The target is a glyoxalase/fosfomycin resistance/dioxygenase domain-containing protein from Candidatus Pelagibacterales.

Target sequence: MKGFVMIGTNDLESSAKFYDKLLDIIGLKAIYSDNKRIGYAHRDEDDVEFYVTKPANGDVATCGNGTQVSFSTDSREKVNNFHKVGMDIGGKNEGLPGIRPSGGDVYYAYVRDLDGNKICAYTNSEI

Starting nanobody, numbered sequentially along its chain: EVQLVESGGGLVQAGGSLRLSCVASGIAVSDSFMAWYRQPPGNERDWVATIGRSYTDYADSVKGRFTVSRDNAKNTLYLQMNSLEPEDTATYYCWDIRRRIWGQGTLVTVSS

The predicted pose of the binder on its target:
């Protein structure tokens, strides 16, 4: 993505622990940190691709209905592991690893994070 | 193995200046994402500044007074602190963002 996405959290410390583990599966590491937000990017990238943040207005964070953040990966094994790790670290299932009718041969998995945000890993790879 | 060692803390009067150092080993500071945090007596750690390869960012309370920088030849991160105030009294820590590694900390005491 030529840009970044920002999602809200009500507990930055817990969300940082969650995303450190989850995003490591698919090659993202934290590269920015302050009191309000943690920023993640693929290894060797200088620009943040994904932030988890306390809301700028100070109100309770909500997860928008119909919103999803999706991460491309290079193997079905990483998609499987993303879902498995997501469940192990306190996420909720939103879609088991597999092919979707509307997605052709693309392989997806979905989890809800600790604040209910919908997070997807996918790959175009057959393996 | 990565290690971070802070130094340069001490007692300073309000309005004074101090430069903290964080010497790194096991990583190259030039290729790192680093931060300074501080822990005032009886309080939680609080963010001060962050430095990446091409950016720096500062907490509002220190903006204009503190400058983070690095010396690649010495593999050292610096925090230059000017116009110090009693509220800046804290133990200061450097932090490797990717590896989640803290230094030991260095105490700064600002007297009025």
């Amino acid at each position: 993505m030529k840009g970044f996405v920002m999602i809200g959290t009500n507990d930055l410390e817990s969300s940082a622990k969650f995303y450190d583990k989850l995003l490591d599966i698919i090659g993202l590491k934290a590269i920015y940190s302050d009191n309000k937000r943690i920023g993640y990017a693929h290894r060797d990238e200088d620009d943040v691709e994904f932030y988890v943040t306390k809301p700028a207005n100070g109100d309770v964070a909500t997860c928008g209905n119909g919103t999803q953040v999706s991460f491309s990966t290079d193997s079905r094994e990483k998609v499987n592991n993303f879902h498995k790790v997501g469940m192990d670290i306190g996420g909720k299932n939103e879609g088991l690893p597999g092919i979707r009718p509307s997605g052709g041969d693309v392989y997806y998995a979905y989890v809800r994070d600790l604040d209910g945000n919908k997070i997807c890993a996918y790959t175009n790879s057959e393996i | 193995e990565v290690q971070l060692v802070e130094s340069g803390g001490g007692l300073v009067q309000a309005g004074g200046s101090l430069r903290l150092s964080c010497v790194a080993s096991g990583i190259a500071v030039s290729d790192s994402f680093m931060a300074w945090y501080r822990q005032p007596p009886g309080n939680e750690r609080d963010w001060v500044a962050t430095i990446g390869r091409s950016y720096t960012d500062y907490a509002d309370s220190v903006k204009g007074r503190f400058t983070v920088s690095r010396d690649n030849a010495k593999n050292t991160l610096y925090l230059q602190m000017n116009s110090l105030e009693p509220e800046d009294t804290a133990t200061y820590y450097c932090w490797d963002i990717r590896r989640r590694i803290w230094g030991q900390g260095t105490l700064v005491t600002v007297s009025s």

The structures and binding effects that follow, however plausible, are predictions and not measurements.

## I97→V

What does I97→V, in the nanobody's CDR3, do to the starting design, our first reference? Computed binding goes down. I97 lies against the target strand from A30 to S33. Valine is one carbon shorter and might cover it less well, but the variant has no reliable pose to confirm this.

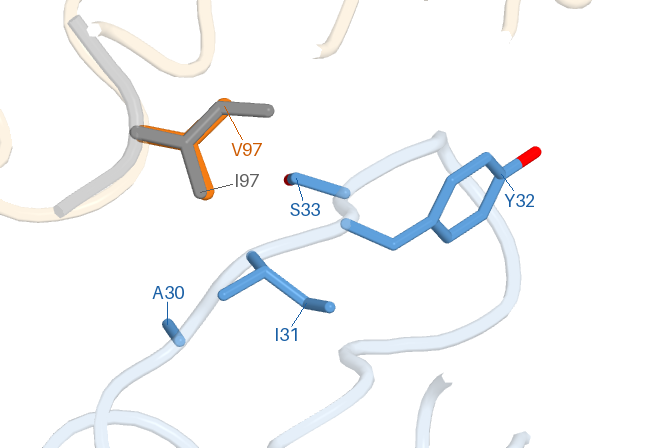
I97→V beside target A30 to S33, with the old side chain gray, the new one orange and target residues blue. Throughout, dashed lines are the polar contacts of just the one model drawn; only those that persist from model to model count as bonds in the text.

## D57→Y

How does D57→Y in CDR2 fare? Computed binding stays about level. The aspartate hydrogen-bonds to target Y32, whereas the tyrosine packs against it, apparently an even trade. The reference keeps D57.

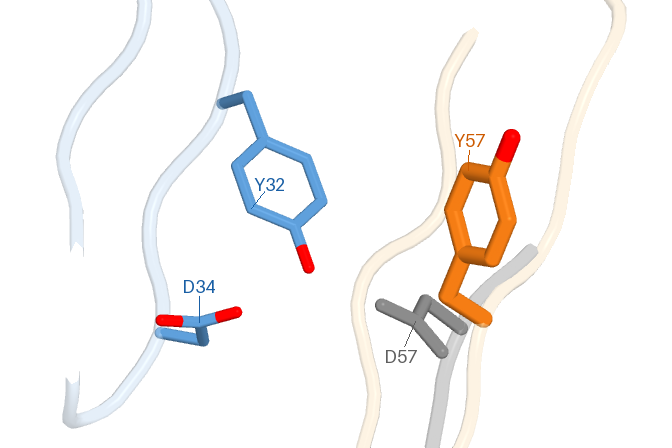
D57→Y with target Y32 and D34.

## T50→R

What follows from T50→R, also in CDR2? Computed binding drops. T50 rests on target Y32 and hydrogen-bonds to the backbone of target S33. The variant cannot be placed with confidence, but a long, charged arginine plausibly fits poorly so close to the strand.

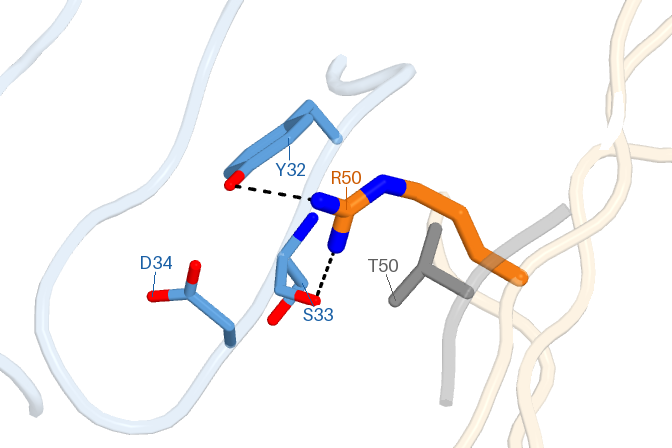
T50→R with target Y32, S33 and D34.

## R100→K

What is the effect of R100→K in CDR3? Computed binding goes down. R100 forms a salt bridge with D20 on a target helix. Lysine keeps the charge but lacks arginine's broad, hydrogen-bonding tip. That may matter, though the variant's pose is too uncertain to tell.

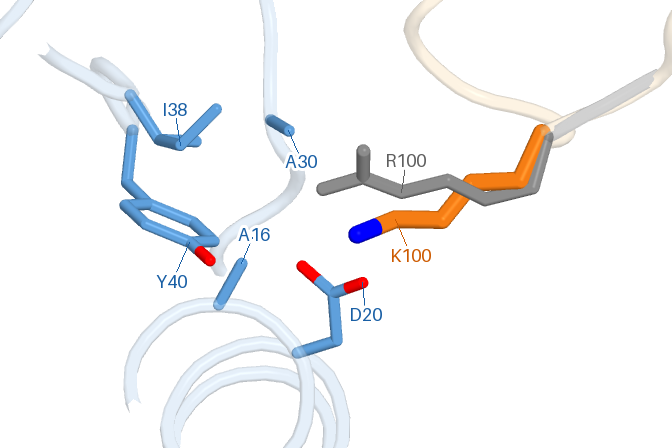
R100→K laid onto the reference pose, near target A16, D20 and Y40.

## D57→S

Does D57→S make a difference? Computed binding hardly moves. Whether serine preserves the hydrogen bond to target Y32 is unknown, since no dependable pose emerges. With that doubt, position 57 looks tolerant, and the aspartate stays.

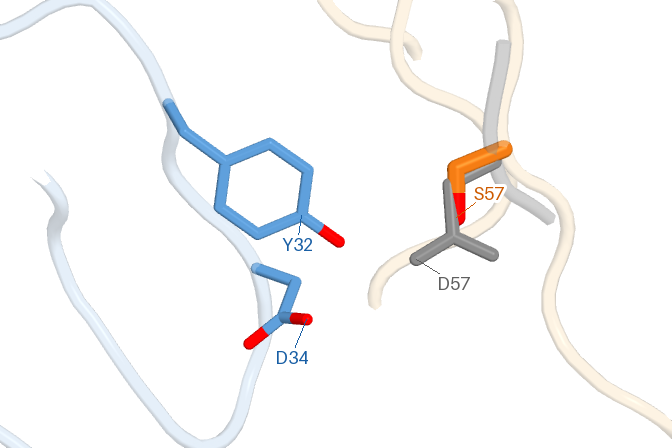
D57→S with target Y32 and D34.

## F33→R

What happens with F33→R in CDR1? The edit sends computed binding down. The phenylalanine ring sits against target I31, a hydrophobic side chain that a flexible, charged arginine probably suits less well. The variant's own contacts are unresolved.

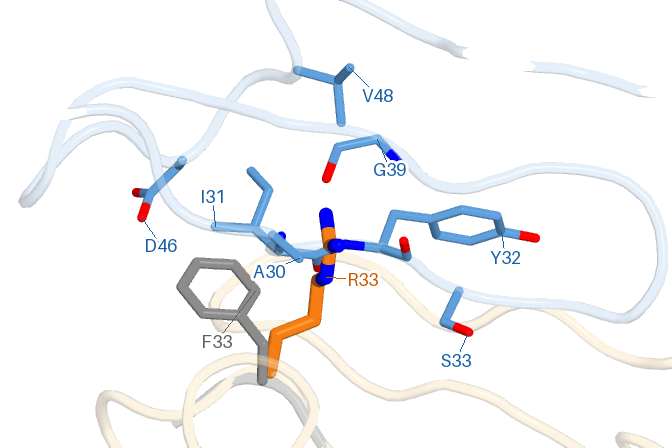
F33→R laid onto the reference pose, near target I31, Y32 and D46.

## F33→L

And F33→L? Computed binding falls here too, again without a trustworthy pose. Leucine is hydrophobic, so that property alone seems insufficient against target I31. The flat shape of a ring may be what counts.

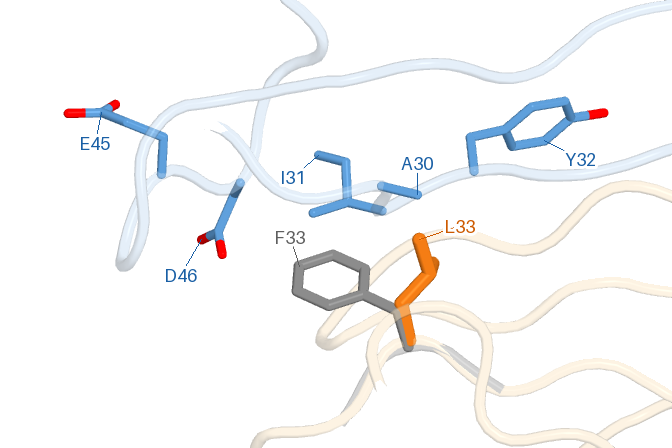
F33→L laid onto the reference pose, near target I31, E45 and D46.

## T50→N

Where does T50→N lead? Computed binding goes up sharply, and this variant becomes the reference. Like threonine, asparagine packs on target Y32 and hydrogen-bonds to the S33 backbone.

The gains appear elsewhere: nanobody Y37 adds a hydrogen bond to that same backbone, and nanobody S54 adds one to target D46. The small amide may let the whole binding face settle better.

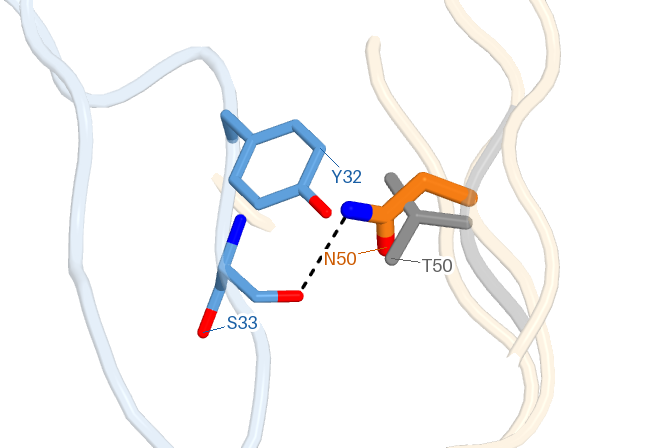
T50→N with target Y32 and S33.

## F33→H

How does F33→H compare with the new reference? Computed binding is essentially unchanged, so F33 stays. Phenylalanine now touches both I31 and D46 of the target. Histidine keeps the I31 contact and hydrogen-bonds to D46, supporting the idea that a flat ring suits this spot.

Nanobody R53, S54 and Y55 also gain contacts with target D46, but R53 loses its salt bridge there, and the changes seem to cancel.

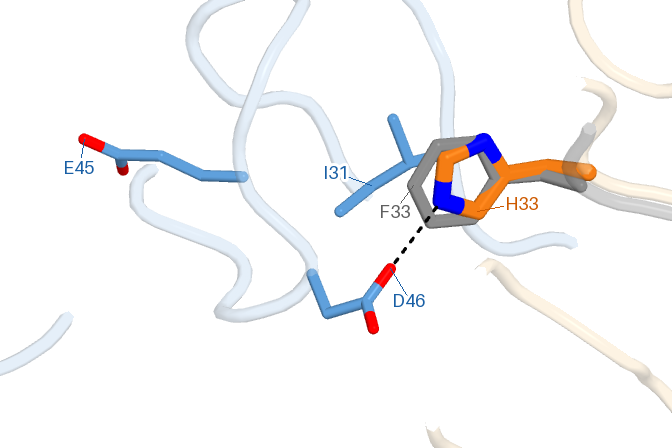
F33→H with target I31, E45 and D46.

## N50→H

What about N50→H? Computed binding goes down steeply, and no convincing pose remains. Asparagine fits against target Y32 while bonding to the S33 backbone. Histidine can hydrogen-bond too, but its rigid ring may, like arginine, need more room than is available.

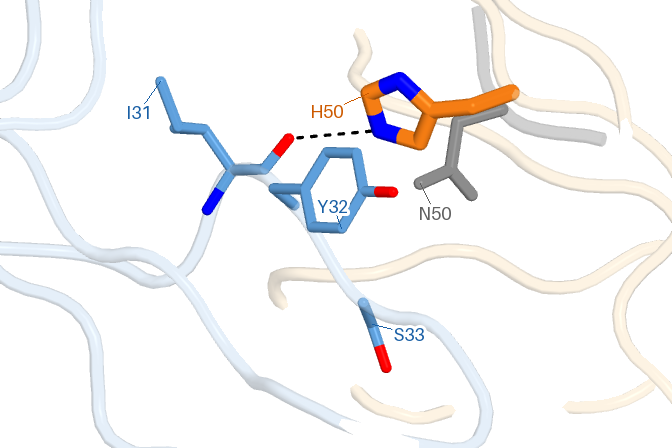
N50→H with target I31, Y32 and S33.

## Y55→W

What does Y55→W in CDR2 bring? Computed binding rises, and the edit joins N50 in the reference. Tryptophan keeps the packing on target Y32 but gives up tyrosine's hydrogen bond to the I31 backbone. Instead it hydrogen-bonds to target D46, at both backbone and side chain.

Nanobody R53 rearranges too, losing its salt bridge to target D46 and a bond to the D44 backbone. It now bonds to the E45 backbone and, through its own backbone, to D46. A closer fit to this acidic loop may explain the gain.

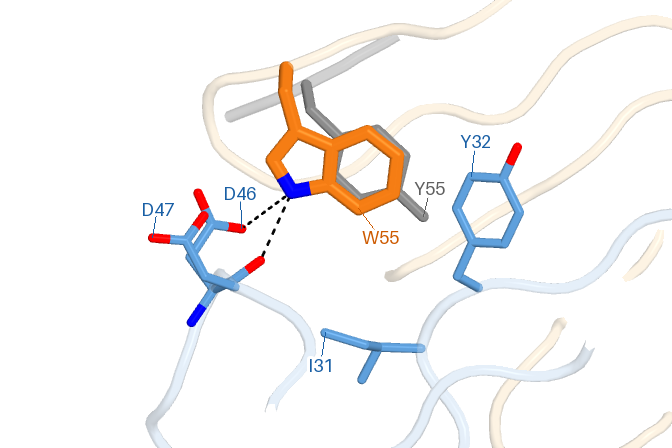
Y55→W with target I31, Y32, D46 and D47.

## S54→T

Does S54→T in CDR2 change anything? Computed binding holds roughly steady. Serine hydrogen-bonds to target D46 through backbone and side chain, while threonine only grazes it. Those bonds therefore seem dispensable here, although the reference retains S54.

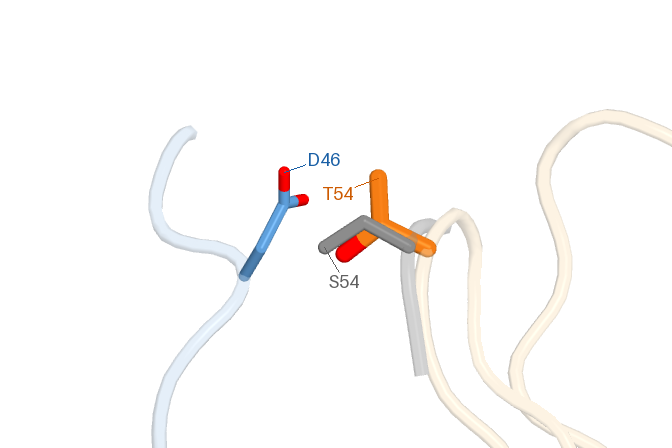
S54→T with target D46.

## R100→K with N50 and W55

How does R100→K fare in the current reference? Once more, computed binding goes down. Lysine keeps the salt bridge to target D20, so the charge pair alone seems not to be enough.

Elsewhere, nanobody R53 loses its bond to the target E45 backbone, and nanobody R98 is no longer close to the like-charged target R43. Arginine at 100 may help hold the nanobody's orientation.

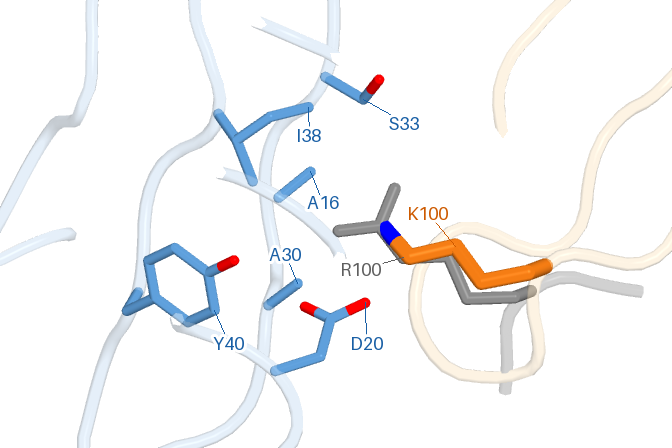
R100→K with target A16, D20, I38 and Y40.

## N50→H with W55

What does N50→H do alongside W55? It again causes a large fall in computed binding. The variant has no credible pose, leaving crowding beside target Y32 and S33 as a likely but unconfirmed cause.

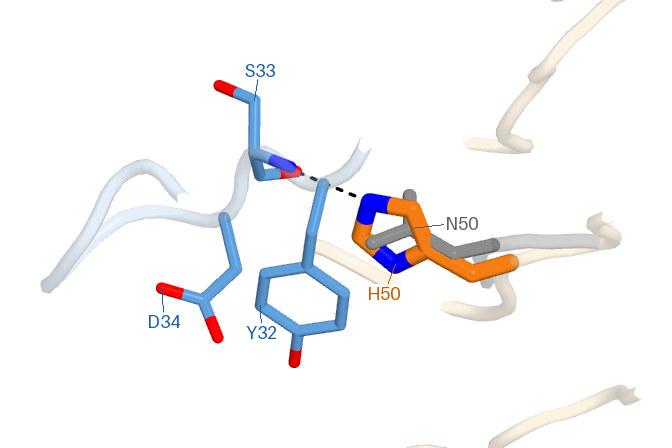
N50→H with target Y32, S33 and D34.

## I97→M

What results from I97→M? Computed binding goes far down. Isoleucine spans target A30 to S33, whereas methionine touches only I31 and Y32. An unbranched, flexible chain seems to cover this strand poorly.

Other contacts shift as well. Nanobody R53 trades its backbone bond to target D46 for a salt bridge, and S54 loses a bond to that residue. The nanobody's own D46 gains a hydrogen bond to target N35, evidently without making up the loss.

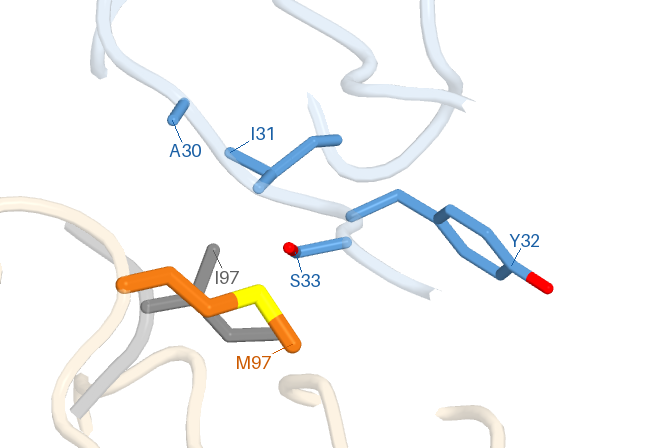
I97→M with target A30 to S33.

## W95→Y

How does W95→Y in CDR3 turn out? Computed binding goes up, and Y95 is carried into the reference. Both rings only brush target S33, so direct contact does not explain the result. The nanobody's framework D46 gains a hydrogen bond to target N35, perhaps because the smaller ring allows a subtle shift.

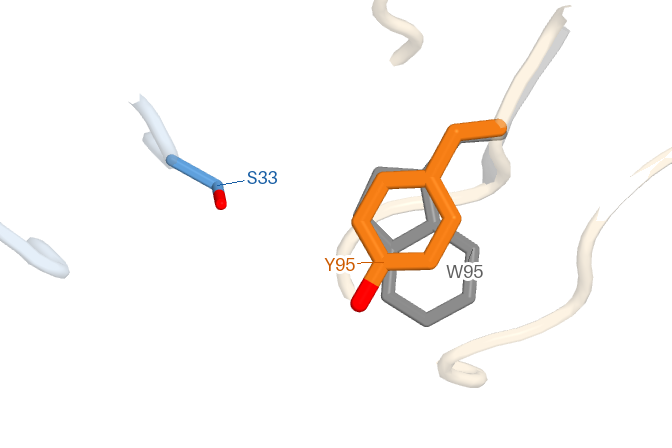
W95→Y with target S33.

## I97→V with N50, W55 and Y95

What does I97→V do in this setting? Computed binding stays about the same, and I97 is kept. Valine, branched like isoleucine, touches all of target A30 to S33. The same edit lowered computed binding in the starting design, so the intervening edits may have made the interface more forgiving.

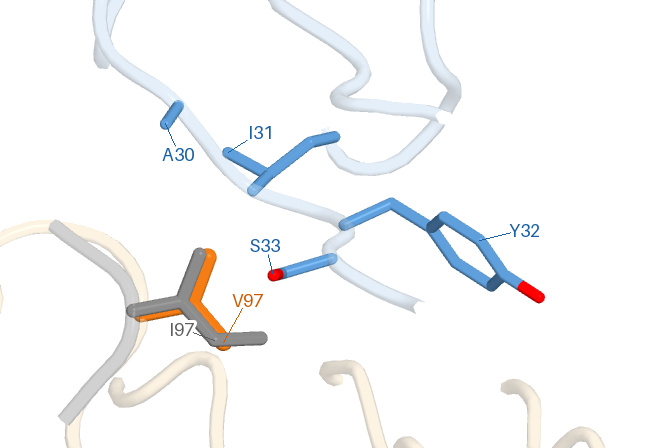
I97→V with target A30 to S33.

## What the target wants

The best design overall combines T50→N, Y55→W and W95→Y. Its computed binding is far above that of the start, and its interface is predicted with confidence.

Final sequence: EVQLVESGGGLVQAGGSLRLSCVASGIAVSDSFMAWYRQPPGNERDWVANIGRSWTDYADSVKGRFTVSRDNAKNTLYLQMNSLEPEDTATYYCYDIRRRIWGQGTLVTVSS

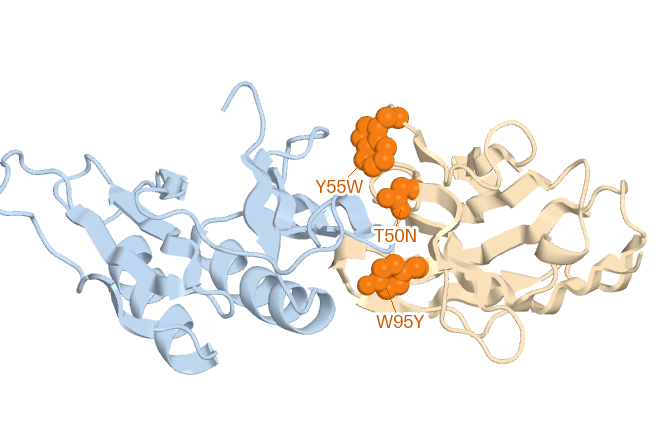
The final complex, with the target pale blue, the nanobody pale orange and the side chains that differ from the start as orange spheres.

The predictions favor a nanobody that covers the target strand from A30 to S33. That calls for a branched hydrophobic residue at 97, most dependably isoleucine, a flat ring at 33 against target I31, and asparagine at 50 against target Y32 and the S33 backbone. Framework Y37, D46 and W47, never edited, extend the contact along target S33 to N35.

They also favor tryptophan at 55, linking target Y32 to the acidic loop at D46 that nanobody R53 also engages. Arginine is preferred at 100, opposite target D20, and tyrosine over tryptophan at 95. Positions 54 and 57 tolerate the substitutions tried.

The predictions argue against arginine or histidine at 50, arginine or leucine at 33, methionine at 97 and lysine at 100.